The target is a PIN domain-containing protein from Eubacteriales.

Target sequence: MVFFDTCIWIELCCTMVPSNPTQQAQAQKASQLLANVQQQNEQIVTCNEQLIEVISAIQKVKMREYNKISKPGVGNLKEYRNTSDFASAKALCAQAVADISHLSTKCELQPYQINDVLARLHLVDMNDYLYYQHCIAQKIDFYTFDGDFANLDAAPQIHIL

Starting binder: GEERRALLEREMRLLYRAFREVEAAIEERIAASRSGRERRRLRRFLRVKRFLYRRIIRYARVVLRNLDDDDDDDRYDFAMEMIAETMEFLAAGA

All structures and outcomes here are computed predictions about the interface, not measurements.

The first variant makes V62→A in the binder's second helix, shortening a valine that rests against target V17. It ranks about the same, and the starting design stays. Alanine only grazes V17, and binder D74 loses its backbone hydrogen bond to target Q24, so neither contact seems to contribute much.

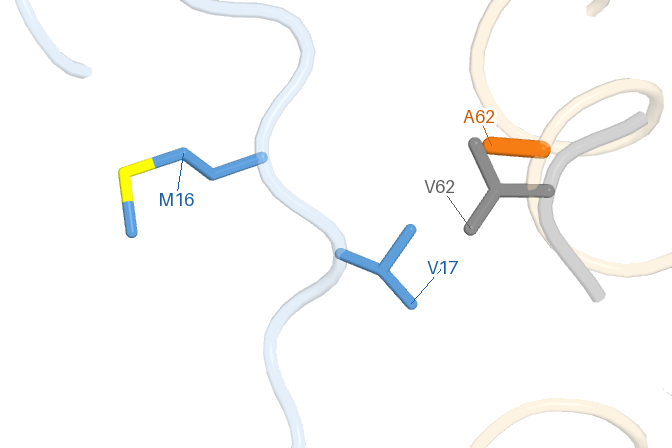
V62→A beside target M16 and V17, with the old side chain gray, the new one orange and target residues blue. Each close-up shows one of several predicted models, with close polar atoms joined by dashes; the text counts only contacts that most of the models share.

Next come Y59→W and V62→Q in helix 2, with F89→Y in helix 3. Y59 lies against the target loop at T15, V17 and P18, V62 meets V17, and F89 touches target helix residues Q32 and A35. The modelled interface improves, making this the best design so far. W59 contacts target V17, P18 and A27, while Y89 adds target S31. Q62 hydrogen-bonds to the backbone of target T15 and V17. Satisfying a loop's exposed backbone plausibly helps, but the credit cannot be divided among these mutations.

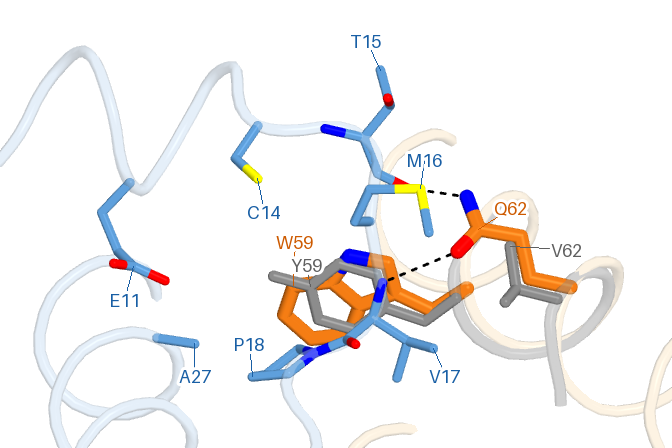
Y59→W and V62→Q with target T15, M16, V17, P18 and A27.

F78→R, in helix 3, replaces a ring that sits against target P18, Q24 and A27. The predicted loss is large, and F78 is retained. Arginine hydrogen-bonds to the backbone of target P18 and S19 but leaves A27, and binder L52 loses contact with target S31 and A35. The new polar bonds apparently cannot replace the ring's nonpolar packing.

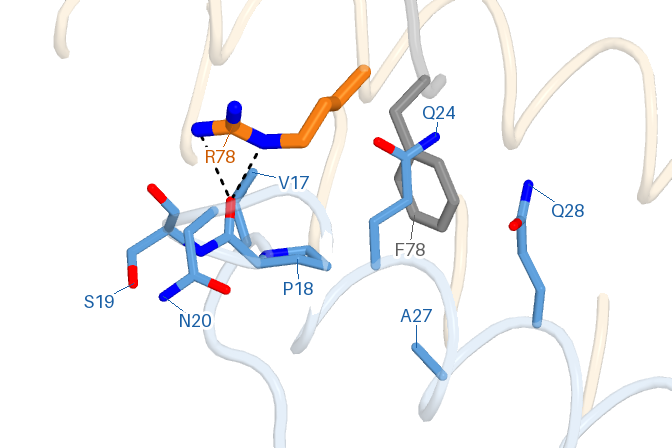
F78→R among target P18, S19, Q24 and A27.

In the same helix, D74→T, R75→Q and F78→L are combined. The backbone of D74 bonds to target Q24, R75 touches target V17 and S19, and F78 spans target P18, Q24 and A27. This variant ranks far worse and is dropped. T74 has no stable contact, Q75 keeps only V17, and L78 keeps only Q24. Loss of the ring is a likely cause, given the arginine result, though the other mutations may contribute.

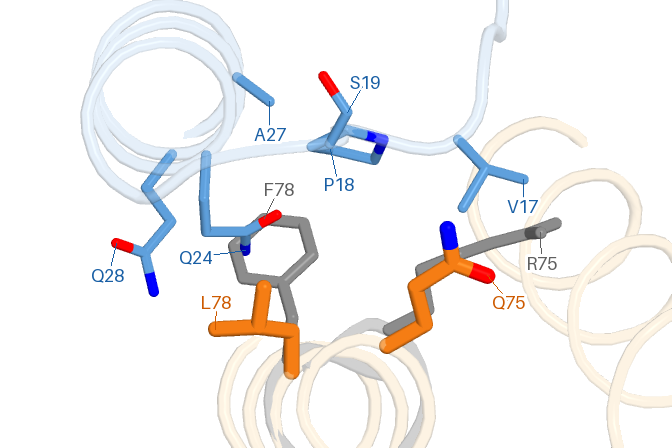
F78→L and R75→Q near target V17, P18, S19, Q24 and A27.

V48→L alters a helix 2 residue nestled among target L34, Q38 and L103. The variant is expected to be a weaker binder, so valine stays. Leucine reaches the same partners, but binder F45 loses target N41, and binder R55 loses its bond to the backbone of target A27. Leucine's shape may nudge the helix out of position.

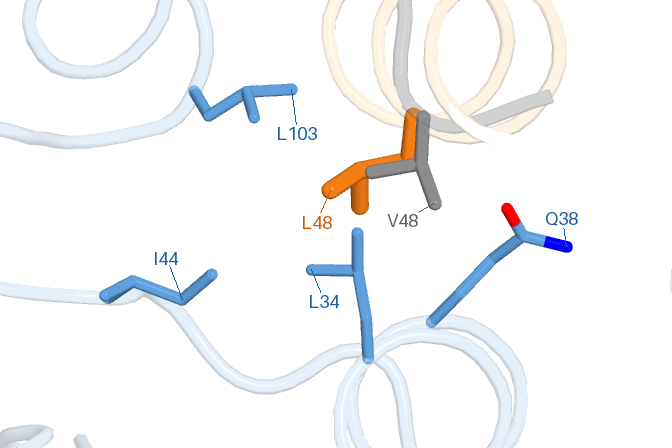
V48→L with target L34, Q38, I44 and L103.

Another variant combines V48→I, R58→S and F78→L. V48 contacts target L34, Q38 and L103, R58 in helix 2 leans on target T15, and F78 covers target P18, Q24 and A27. The modelled interface deteriorates sharply, and none is kept. I48 preserves valine's partners, S58 hardly reaches T15, and L78 touches target Q24 and Q28 but not P18 or A27. Suspicion again falls on the missing ring, although its effect is not isolated.

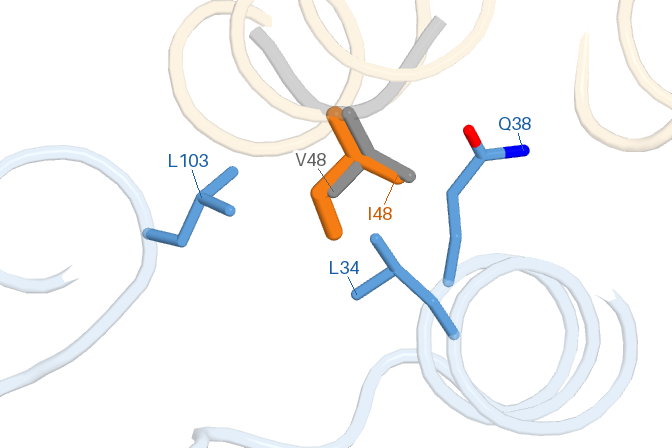
V48→I against target L34, Q38 and L103.

R44→Q, R47→L and L52→F all lie in helix 2. R44 hydrogen-bonds to target N41, R47 bonds to the backbone of target H102, and L52 meets target S31, L34 and A35. Together they are predicted to destabilize the complex and are discarded. F52 keeps leucine's partners, but both arginines' bonds vanish, as does the bond from binder R55 to the backbone of target E11. These losses may outweigh the bonds gained elsewhere along the target loop.

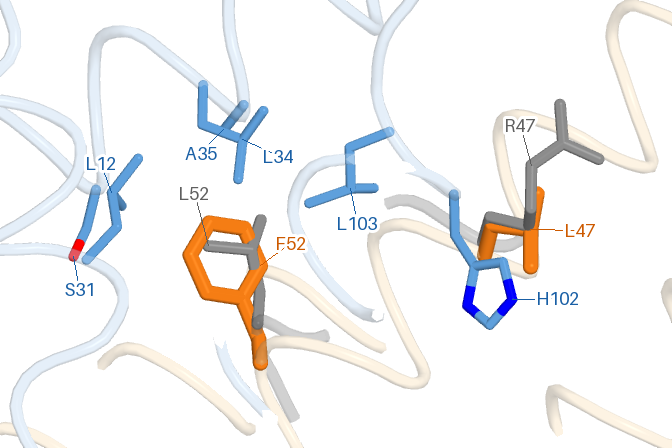
L52→F and R47→L with target S31, L34, A35, H102 and L103.

F45→A removes a helix 2 ring that touches target Q38 and N41. The result is a predicted gain, and this becomes the best design so far. Alanine still contacts Q38, which now hydrogen-bonds to the backbone of binder G93. A bulky nonpolar ring probably suits this polar patch poorly, and removing it may give Q38 room to find a partner.

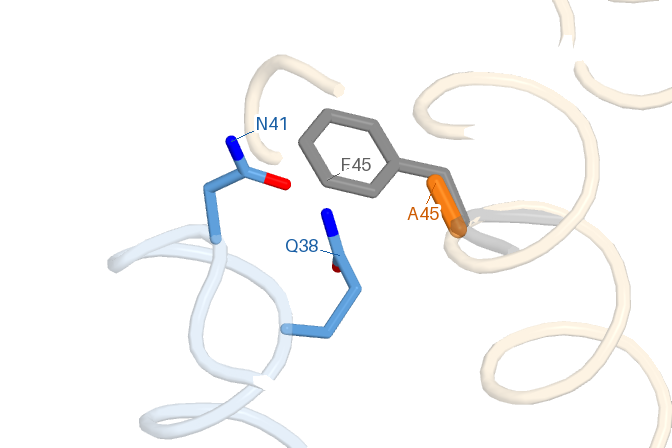
F45→A beside target Q38 and N41.

On that background come R47→F, F51→W and E85→P. R47 touches target H102, F51 in helix 2 sits among target L12, L34, D99 and L103, and E85 in helix 3 hydrogen-bonds to target Q28. The ranking hardly moves, and the mutations are not adopted. F47 adds target D99 and L103, while W51 adds target W9, C13 and a bond to the L12 backbone. P85 loses Q28, and binder R44 and R55 also give up hydrogen bonds. Gains and losses may cancel, especially as proline tends to disturb helices.

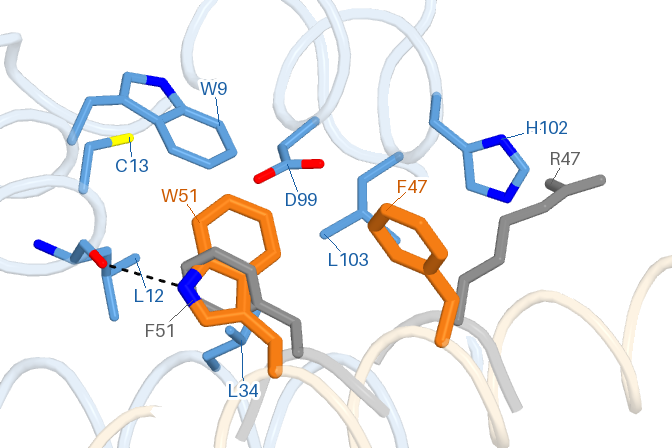
F51→W and R47→F among target W9, L12, C13, D99, H102 and L103.

V48→I is now paired with the loop mutations D71→T and A94→G. V48 meets target L34, Q38 and L103, D71 has no lasting target contact, and A94 just brushes Q38. The modelled interface is essentially as good as before, and the best design so far stands. I48 retains L34 and Q38, while T71 and G94 make no stable contact. Isoleucine is β-branched like valine, which may explain why it seems better tolerated than leucine.

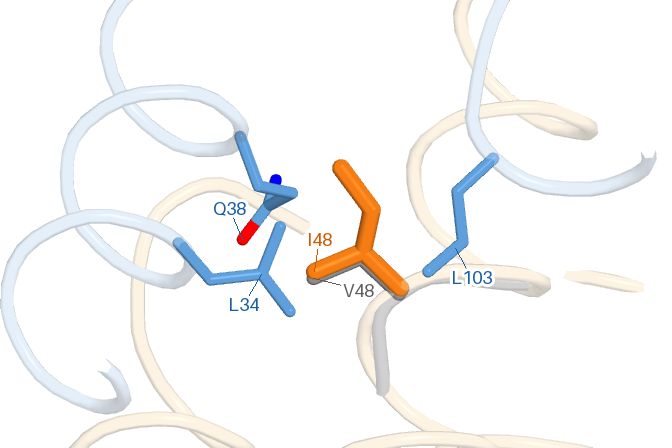
V48→I surrounded by target L34, Q38 and L103.

E81→Q neutralizes a helix 3 residue that only skims target Q28. Neither gain nor loss is predicted, so E81 remains. Glutamine's contact is equally faint, suggesting that charge matters little here.

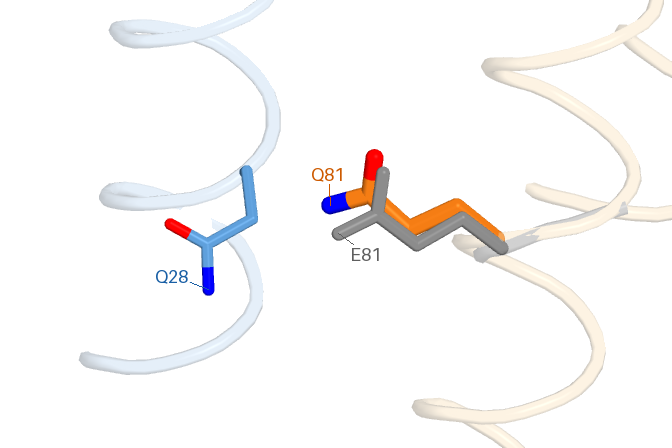
E81→Q next to target Q28.

R41→Q changes a helix 2 residue resting on target N41. The variant ranks about level and is set aside. Glutamine maintains the contact, while binder R44 loses its hydrogen bond to N41, so that bond alone seems dispensable.

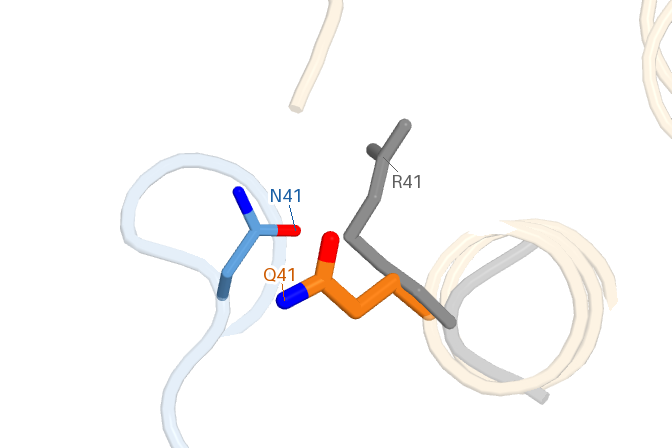
Binder R41→Q beside target N41.

D74→S replaces the residue whose backbone bonds to target Q24. Expected binding is much the same, and aspartate stays. Serine keeps that bond and adds others to Q24 and the backbone of target S19, while binder V48 loses target L103. Surface hydrogen bonds compete with water, which may limit their value.

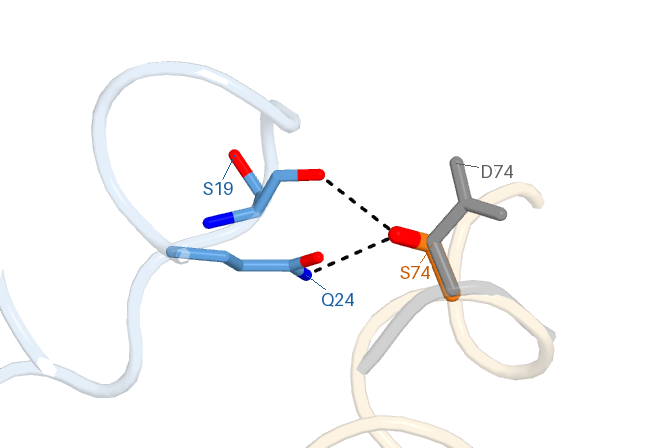
D74→S with target S19 and Q24.

V63→I in helix 2 is tried with D71→Y and E81→G. V63 and E81 lightly brush target V17 and Q28, respectively, and D71 has no regular partner on the target. Predicted stability is little changed, and none is carried forward. I63 settles against V17, while Y71 and G81 make no persistent contact. These positions appear peripheral.

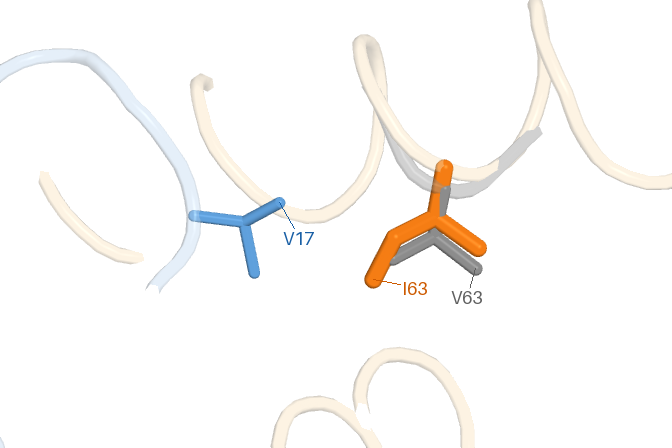
V63→I near target V17.

R41→K exchanges one positive side chain for another against target N41. The ranking holds steady, so arginine is kept. Lysine touches N41 too, and given the glutamine result, this site probably accepts various long polar residues.

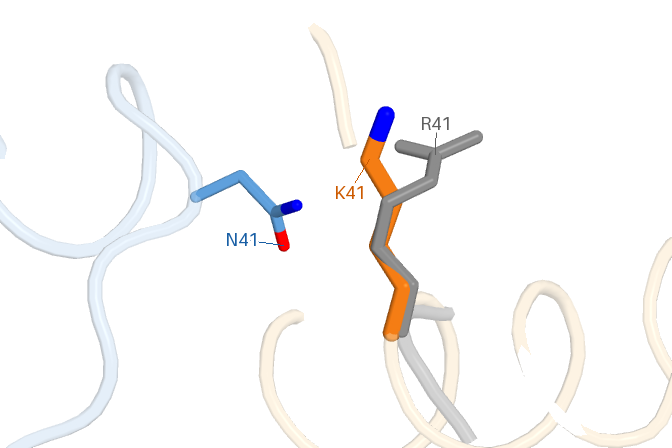
Binder R41→K alongside target N41.

The best design overall carries F45→A, Y59→W, V62→Q and F89→Y. It ranks far better than the start, and its interface is predicted with confidence.

Final binder: GEERRALLEREMRLLYRAFREVEAAIEERIAASRSGRERRRLRRALRVKRFLYRRIIRWARQVLRNLDDDDDDDRYDFAMEMIAETMEYLAAGA

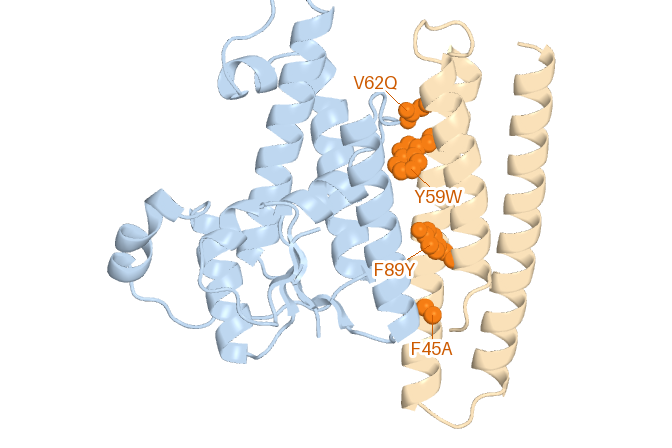
The final complex, with the target pale blue, the binder pale orange and the side chains that differ from the start as orange spheres.

The predictions favor a binder that lays two helices across this target. In helix 2, nonpolar V48, F51 and L52 cover the patch around target L12, L34 and L103, with a β-branched residue preferred at 48. Binder R55, never mutated, forms a salt bridge with target E11 and hydrogen-bonds to nearby backbone. In helix 3, the clearest preference is for the F78 ring against target P18, Q24 and A27. A small residue is favored at binder position 45, beside target Q38. W59, Q62 and Y89 are favored as a set, supplying aromatic surfaces and an amide that bonds to the target loop's backbone.

The predictions argue against replacing F78, placing leucine at 48, or removing R44 and R47 while enlarging L52. Binder positions 41, 71 and 81 appear tolerant, and extra hydrogen bonds or contacts do not by themselves bring a predicted gain.